# Recognition of a loop surface on PxpA by a helical minibinder

The surface that this binder covers on 5-oxoprolinase subunit PxpA is built from loops, in which aromatic and methionine side chains lie among charged groups. The binder, a 66-residue miniprotein, meets it mainly through its second and third helices.

Target sequence: MAAIDINCDMGESFGNWQMGNDEAVMPYITSANIAGGYHAGDPHIMRETVELAAEHDVGIGVHPGLPDKMGFGRRKIDASPEEVRDYVVYQLGALTAFARRHGATVQHVKPHGAMYSMLSESPEHARAVMEGMLEVDDDLIYLATDMNIYEVAQDVDGLRAVFEGYVDLDYRADRSLIVEQTLEDRDPELVADRFVSIATEGVVEAANGEEISIPADSICIHGDNPNAVAVLEAIHDRVEKHEIDLVSLPEIV

Starting binder sequence: GEFMTFEEFERRFRKKMGISPDDNDPKLRDFFDFLKEHFEYNADDPEFKDYLFSLAQKLYRTNFGR

Folding the sequences together gives this model.
Amino acid sequence: MAAIDINCDMGESFGNWQMGNDEAVMPYITSANIAGGYHAGDPHIMRETVELAAEHDVGIGVHPGLPDKMGFGRRKIDASPEEVRDYVVYQLGALTAFARRHGATVQHVKPHGAMYSMLSESPEHARAVMEGMLEVDDDLIYLATDMNIYEVAQDVDGLRAVFEGYVDLDYRADRSLIVEQTLEDRDPELVADRFVSIATEGVVEAANGEEISIPADSICIHGDNPNAVAVLEAIHDRVEKHEIDLVSLPEIV
Amino acid sequence: GEFMTFEEFERRFRKKMGISPDDNDPKLRDFFDFLKEHFEYNADDPEFKDYLFSLAQKLYRTNFGR
């Protein structure tokens, strides 16, 4: 039986403007990447999102960003390895406090936006964040979005890491994602078929028609897409049909 | 997007989402004021302006039921 996680970014609402529908999405996922308040969300939204995840027995992880809410964490901000480590530790600590109120622990870290890009481009910054995680809790899992970060994680003693794949974006043959597609309402049945292909065989068809290897432990779904629930429903129908075991990240590593 | 003004951003957004140029609903005005603040804060970043246009579409659909 193939085992896989479904992860989704959560708690990214901004004041009066709701981003996606966390309540509708939460029943379908196994891991929530909860915004740490730097790029999106705030302490109150963070608490509410943790509570919602706990109600649905969804694994709780931090989605830390650079301290730039006005740029949604997408702008490059100059930061030393120690500074970005502390940004992550701060956001992780805040989330941990809320998780404890519900008898839950934080299971993972998945960096957001420009922070993710910084770690992908700089092994020194990536290692600093990873070592900072282990100082907080040596059971934490790093959820790696690309191979560069995943390879750095493999060299950090004691760190557990998982590799994630995508089904609601097309891959190029070099395993890069066509991120411009994030606005498109993807066909739920085609997305669900890709989910099965990755979950059971570790492969997907790239945009040029070539089959490529995506040995993912977790699959990201963009929960802020208007048709996200339809996509997740189609995935769950396939999970039942194909004997796929949806599990949290600690059961995979 | 190259160096377009927020006026052009709003015009293109209204056209994209099927919003009348004459729609002056206060909630919609608040929404565009929010977008304008972020647009102007990031005025020298063409990639962010494209991202903001994408983000705005998702926010609009969620918050206006469309």

At the outset, binder helix 2 stretches from the target's Trp17 to its Met70 and Arg75. Helix 3 lies against target residues Trp17 to Met19, Phe72 and Arg74, and reaches a patch around Leu183 and Asp224.

All structures and effects on binding described here are computed estimates, and none has been measured. Each variant is made from, and compared with, the best design so far, called the reference. Substitutions always refer to the binder.

## 1. Arg61→Met + Asn63→Ile

This pair in helix 3 is predicted to be strongly deleterious. In the reference, Arg61 forms a salt bridge with target Asp185 and rests on Pro226, while Asn63 lies against target Trp17 and Gln18 and hydrogen-bonds to the Gln18 backbone. Hydrophobic side chains can supply neither polar link, which may be why the variant finds no reliable placement on the target. The two effects cannot be separated.

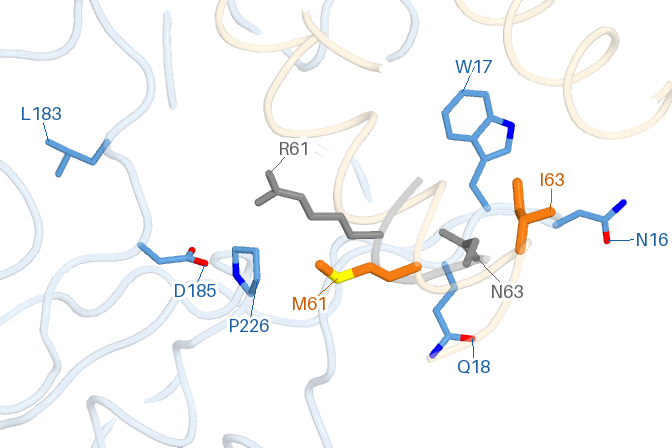
Arg61→Met and Asn63→Ile near target Trp17, Gln18, Asp185 and Pro226, with old side chains in gray, new ones in orange and target residues in blue. Only one of the repeated predictions is pictured each time, with dashes for its possible hydrogen bonds; the text goes by what most predictions agree on, which may be fewer bonds.

## 2. His38→Val + Ser54→Met

The variant scores level with the reference and is not kept. In helix 2, valine retains histidine's contact with target Met70 but not with Phe72. In helix 3, methionine lies against target Gln181, where serine met Leu183. Elsewhere, binder Tyr41 gains hydrogen bonds to target Asp68 and Arg75, and binder Leu52 leaves Phe72. Gains and losses may cancel.

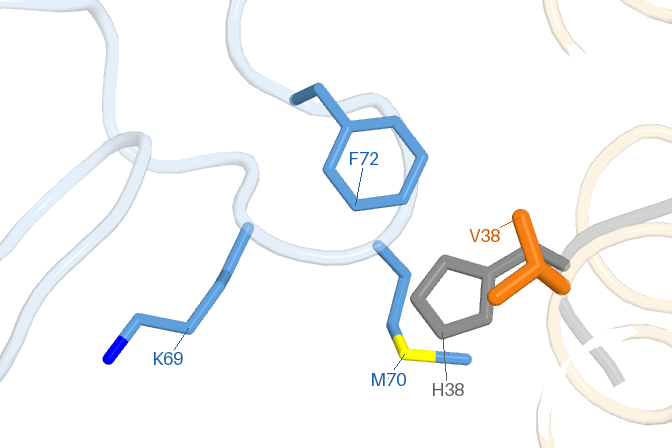
His38→Val beside target Lys69, Met70 and Phe72.

## 3. Pro26→Glu + His38→Arg + Leu55→Met

Together these are predicted to be neutral, and the starting design remains the reference. Position 26, in helix 2, has no lasting contact with the target as either residue. Arg38 keeps target Met70 and gives up Phe72, as valine did. In helix 3, Met55 covers target Met19 and Phe72 just as leucine does, a conservative hydrophobic exchange.

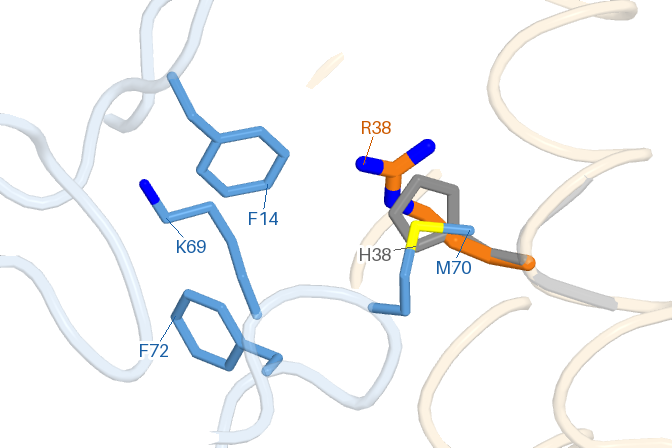
His38→Arg with target Phe14, Lys69, Met70 and Phe72.

## 4. Tyr41→Val

With this substitution in helix 2, the modelled interaction gets weaker. Both residues touch target Met70, so the contacts alone do not explain the loss. A short, branched side chain probably covers the methionine less well than an aromatic ring, and valine is also less suited to a helix.

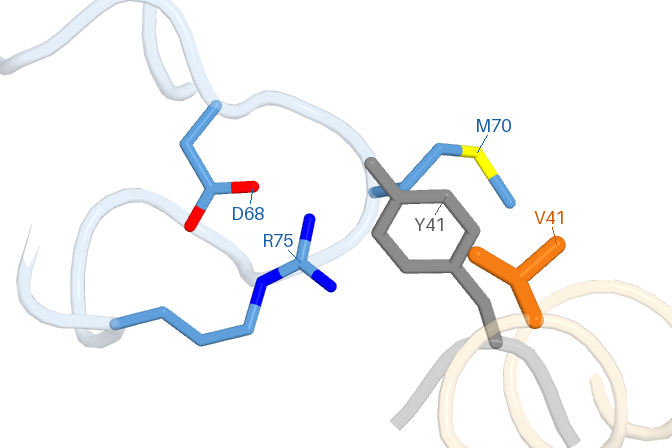
Tyr41→Val near target Asp68, Met70 and Arg75.

## 5. Tyr41→Leu

Leucine at the same position is predicted to bind far worse, and no dependable model of the complex emerges. Since leucine is larger than valine and comfortable in helices, neither bulk nor helix preference accounts for both results. The site beside target Met70 seems to need something particular to tyrosine, such as its flat ring or its hydroxyl.

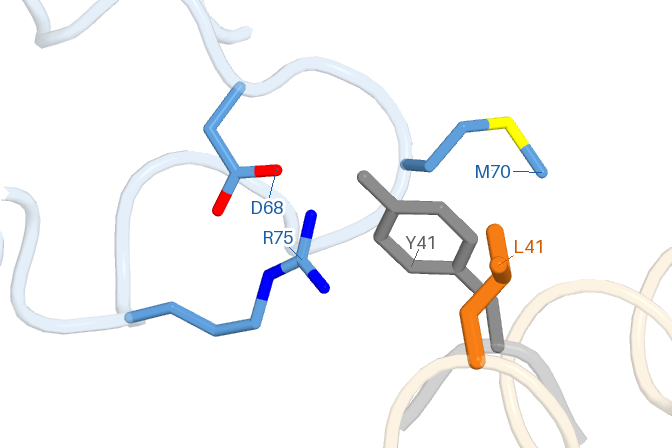
Tyr41→Leu near target Asp68, Met70 and Arg75.

## 6. His38→Arg + Phe48→Glu

This variant ranks higher and becomes the reference. Phe48, in helix 3, lay against target Gly71 and Phe72; glutamate instead runs alongside target Arg74 and forms a salt bridge with it. Arg38 again holds Met70 without Phe72. Binder Tyr41 now hydrogen-bonds to target Asp68 and settles against Asp68 and Gly71. In exchange, binder Asn42 loses its bond to the Met70 backbone, and binder Leu52 and Leu55 leave Phe72.

The new charge pair is an attractive explanation, since Arg38 brought no gain in variant 3, but Glu48 is not tested alone.

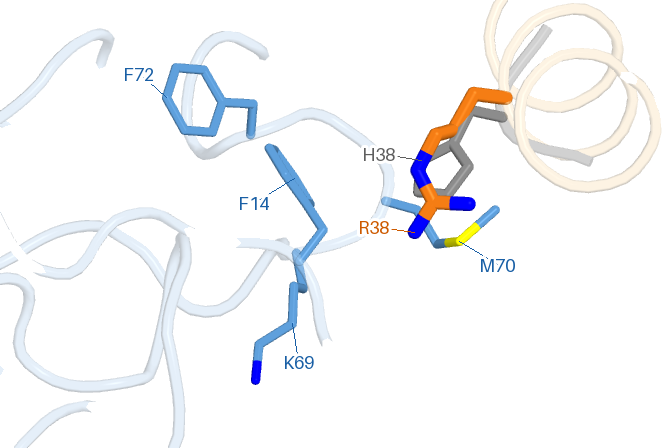
His38→Arg, one of the two substitutions, with target Phe14, Lys69, Met70 and Phe72.

## 7. Leu59→Met

The predicted effect of this helix 3 substitution is neutral, so it is not adopted. Leucine contacts target Met19, and the longer, more flexible methionine reaches Trp17 as well. Sulfur often sits favorably against aromatic rings, but here the added contact brings no evident advantage.

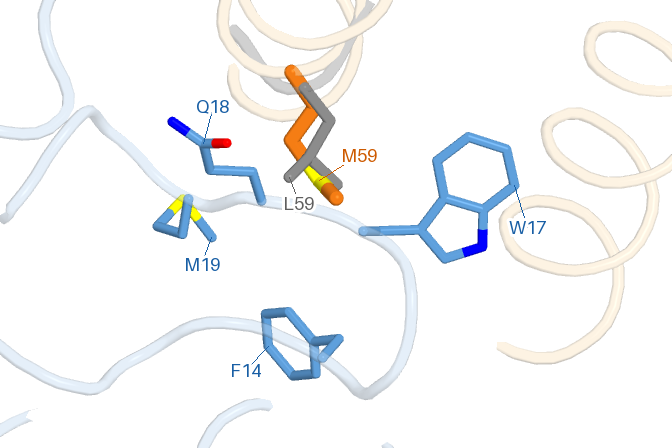
Leu59→Met among target Phe14, Trp17, Gln18 and Met19.

## 8. Arg38→Ala

Alanine scores below the reference. Arginine lies against target Met70, which a methyl group scarcely reaches. Farther away, binder Lys58 loses its contact with target Leu183, and binder Arg61 parts from Pro226. Because histidine and valine also reached Met70 in designs that ranked alike, the likely requirement is enough side chain to cover it, rather than a positive charge.

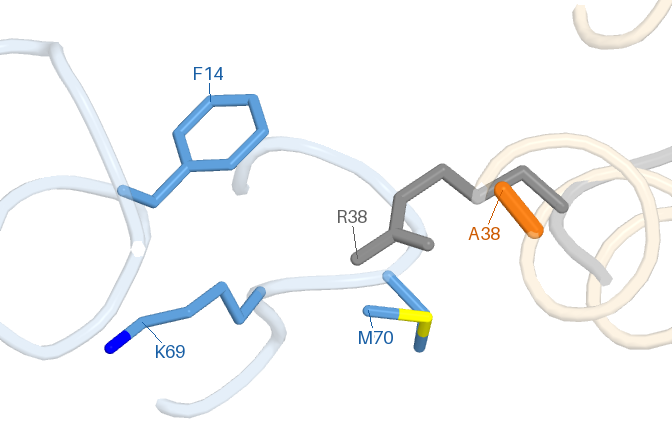
Arg38→Ala beside target Phe14, Lys69 and Met70.

## 9. Tyr51→Phe

Removing this hydroxyl in helix 3 is predicted to be beneficial, and Phe51 is carried forward. Either ring lies against target Phe72 and Arg74, so the contacts do not reveal the cause. One possibility is that the hydroxyl, which makes no hydrogen bond to the target, is costly to shield from water, while phenylalanine offers the same packing without that cost.

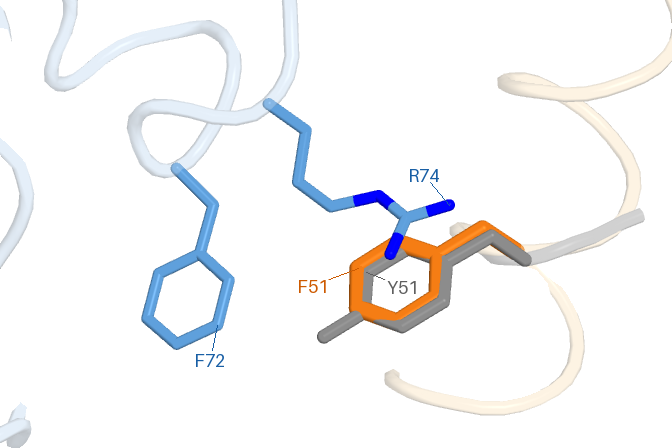
Tyr51→Phe against target Phe72 and Arg74.

## 10. Phe13→Leu + Glu37→Gln

The variant ranks alongside the reference, which stays in place. Position 13, in helix 1, has no persistent target contact before or after. Position 37, in helix 2, only grazes target Met70 as either acid or amide, so its charge appears to matter little.

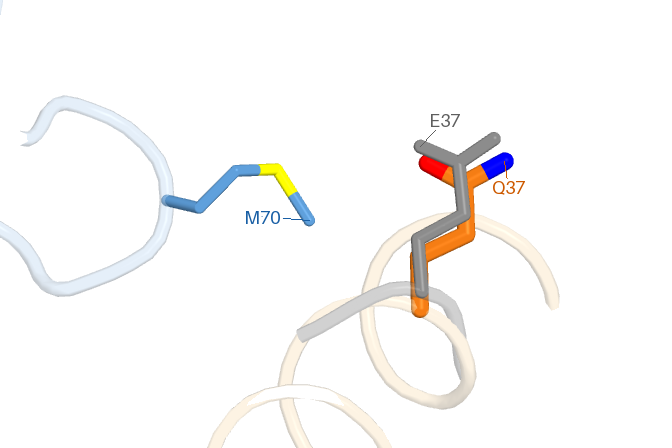
Glu37→Gln near target Met70.

## 11. Glu37→Gln + Ser54→Asp

The modelled interaction is essentially unchanged, and neither substitution is kept. Gln37 remains at the fringe of target Met70. In helix 3, aspartate gives up serine's contact with target Leu183 and only brushes Gln181 and Thr182. This edge of the interface seems able to accept a small charged residue.

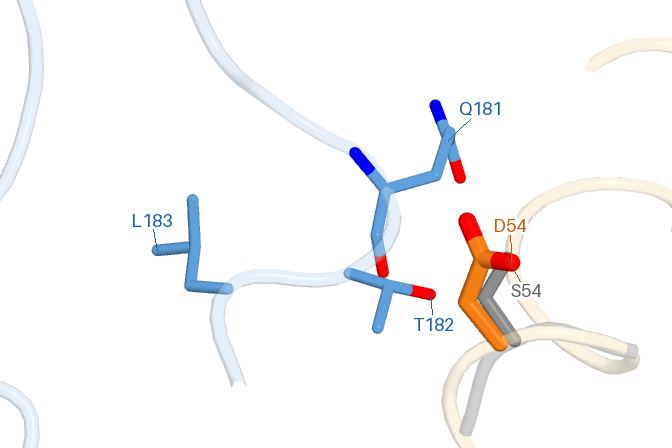
Ser54→Asp near target Gln181, Thr182 and Leu183.

## 12. Phe31→Leu + Glu37→Ala + Tyr41→Trp

These helix 2 substitutions rank far lower than the reference. Leu31 still contacts target Trp17, and position 37 stays marginal. The larger change is at position 41: tryptophan keeps contact with target Met70 and Arg75, but loses tyrosine's hydrogen bonds to Asp68 and Arg75 and its fit against Asp68 and Gly71.

Binder Asn42 also loses its hydrogen bond to Arg75, binder Asp44 its salt bridge to the same residue, and binder Leu59 its contact with target Met19. The bulky indole is the likeliest cause, although the smaller side chain at position 31 may contribute.

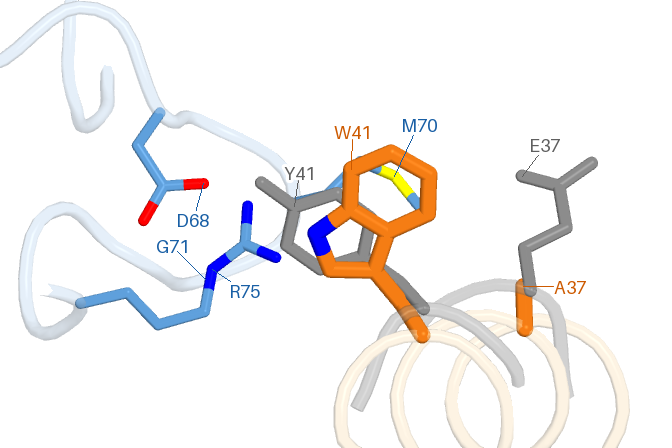
Tyr41→Trp and Glu37→Ala with target Asp68, Met70, Gly71 and Arg75.

## 13. Tyr41→Phe + Asp44→Met + Glu48→Gln

This combination is predicted to bind much worse. Phe41 lacks the hydroxyl that can bond to target Asp68 and has no stable target contact. Met44, in the loop between helices 2 and 3, trades the salt bridge with target Arg75 for contact with Met70. Gln48 loses the salt bridge with Arg74 and lies against Arg75.

The binder shifts. Its Phe39 meets target Phe14 and Met70, its Asn42 releases Arg75, and its Arg38 leaves Met70 and approaches the like charge of target Lys69. Removing these polar anchors together probably unseats it, though their individual shares are unknown.

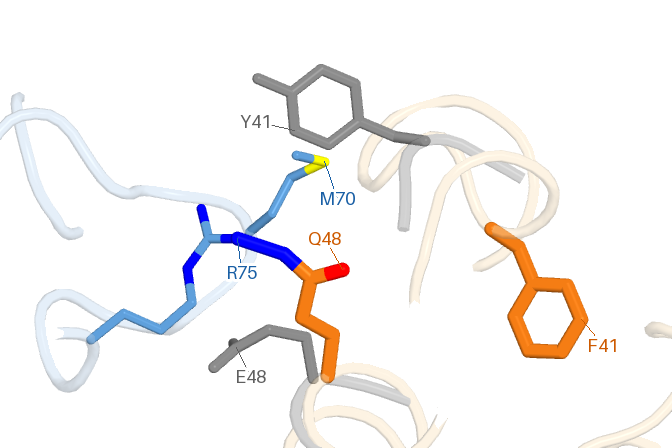
Tyr41→Phe and Glu48→Gln near target Met70 and Arg75, with the old binder laid onto the new pose.

## 14. Phe13→Leu + Leu59→Met

The pair is predicted to be neutral and is set aside. Leu13 again stays clear of the target, and Met59 again adds target Trp17 to the existing Met19 contact. Both behave as they did in earlier variants.

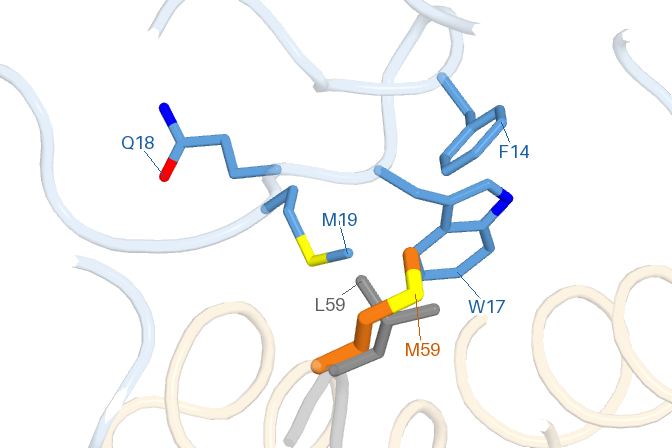
Leu59→Met with target Phe14, Trp17, Gln18 and Met19.

## 15. Ser54→Asp + Leu55→Met + Leu59→Met

This helix 3 variant scores above the reference and replaces it. Asp54 now preserves serine's contact with target Leu183, Met55 takes over leucine's contact with Met19, and Met59 spans Met19 and Trp17.

Each substitution has already appeared in a neutral variant, so none can be credited alone. Two flexible methionines on neighboring helical turns may fit around Met19 better than one, but the contacts do not establish this.

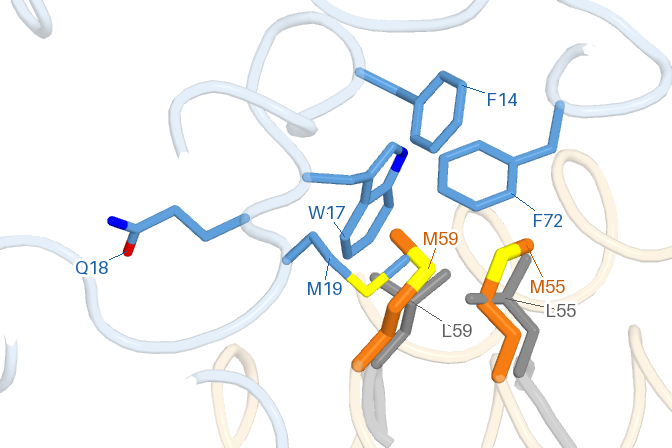
Leu59→Met and Leu55→Met with target Phe14, Trp17, Gln18, Met19 and Phe72.

## 16. Lys36→Arg

Arginine scores about the same as lysine and is not retained. This helix 2 position makes no sustained contact with the target in either form, and the exchange preserves its positive charge.

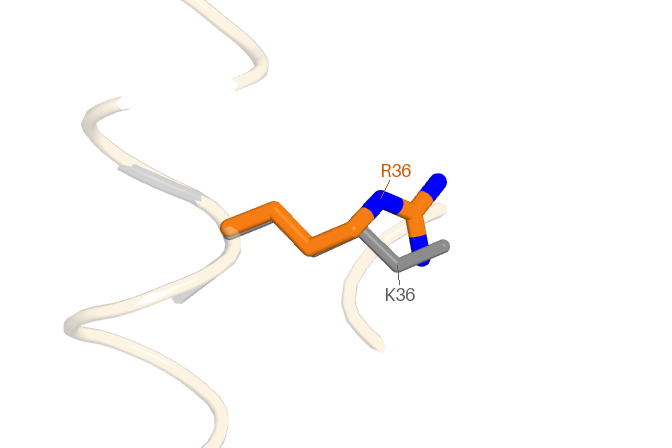
Lys36→Arg, with no target residue close enough to be drawn.

## 17. Asp50→Glu

The predicted binding is unchanged, and so is the reference. Although position 50 belongs to helix 3, neither acid engages the target consistently, so the extra methylene group has little to act on.

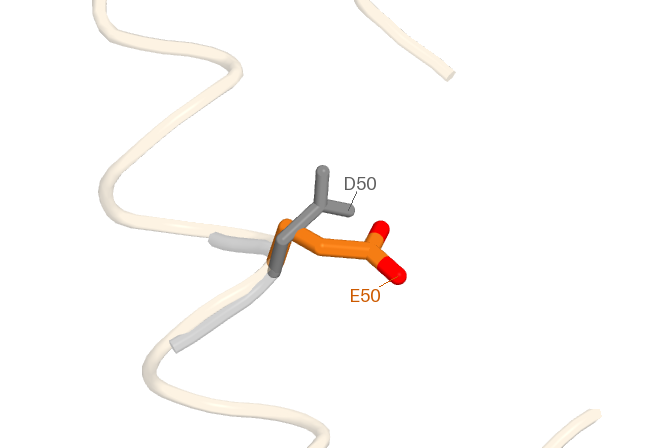
Asp50→Glu, with no target residue near enough to be shown.

## 18. Arg38→Leu + Lys58→Glu + Arg61→Lys

The modelled interaction gets weaker with these substitutions. Leu38 maintains contact with target Met70. In helix 3, Lys58 had formed a salt bridge with target Asp224, a hydrogen bond to Asn225 and a contact with Leu183. Glutamate loses these and lies against Asp224 and Pro226, placing acid beside acid. Lys61 hardly reaches Pro226, on which arginine rested.

Binder Asn42 switches its hydrogen bond from target Arg75 to the Met70 backbone. New contacts from binder Met55 to target Phe14, and from binder Thr62 to the Gly20 backbone, do not compensate. The charge reversal is the most plausible cause, though it is not isolated.

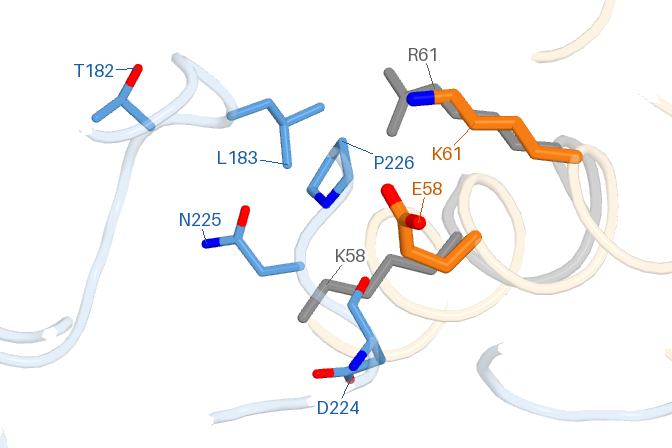
Lys58→Glu and Arg61→Lys near target Leu183, Asp224, Asn225 and Pro226.

## What the target asks of a binder

The best design overall is variant 15, which carries His38→Arg + Phe48→Glu + Tyr51→Phe + Ser54→Asp + Leu55→Met + Leu59→Met. It ranks far higher than the starting design, and its interface is predicted with confidence.

Final binder sequence: GEFMTFEEFERRFRKKMGISPDDNDPKLRDFFDFLKERFEYNADDPEEKDFLFDMAQKMYRTNFGR

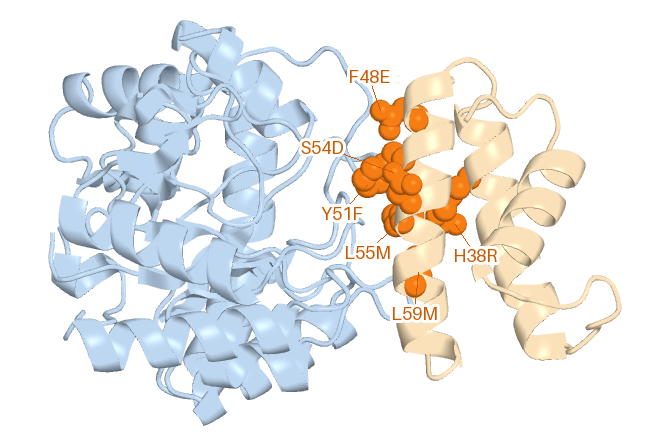
The whole final complex, with the target in pale blue, the binder in pale orange and the side chains that differ from the start as orange spheres.

Along the target loop from Asp68 to Arg75, the predictions favor tyrosine at binder position 41, with its ring against Met70 and its hydroxyl available to Asp68. Every variant that replaces it ranks lower. They also favor polar partners for the target's arginines: Asn42 and Asp44 for Arg75, and Glu48 for Arg74. Position 38 appears to need a side chain that reaches Met70, and position 51 does better with phenylalanine than tyrosine against Phe72 and Arg74.

Around target Trp17 and Met19, the favored surface is largely hydrophobic. Binder Phe31, Phe34 and Phe64 lie against the tryptophan, and Met55 and Met59, beneficial in combination with Asp54, cover Met19. Binder Asn63 adds a hydrogen bond to the Gln18 backbone. At the patch around target Asp224 and Pro226, the predictions favor keeping binder Lys58 and Arg61, although these, like Asn63, are changed only in combinations.

The changes to avoid, by these predictions, are replacing Tyr41, trimming position 38 to alanine, removing the acids that face the target's arginines, placing an acid opposite Asp224, and making positions 61 and 63 hydrophobic together. Conservative changes at binder positions 13, 36, 37 and 50, which have little or no contact with the target, are predicted to make little difference.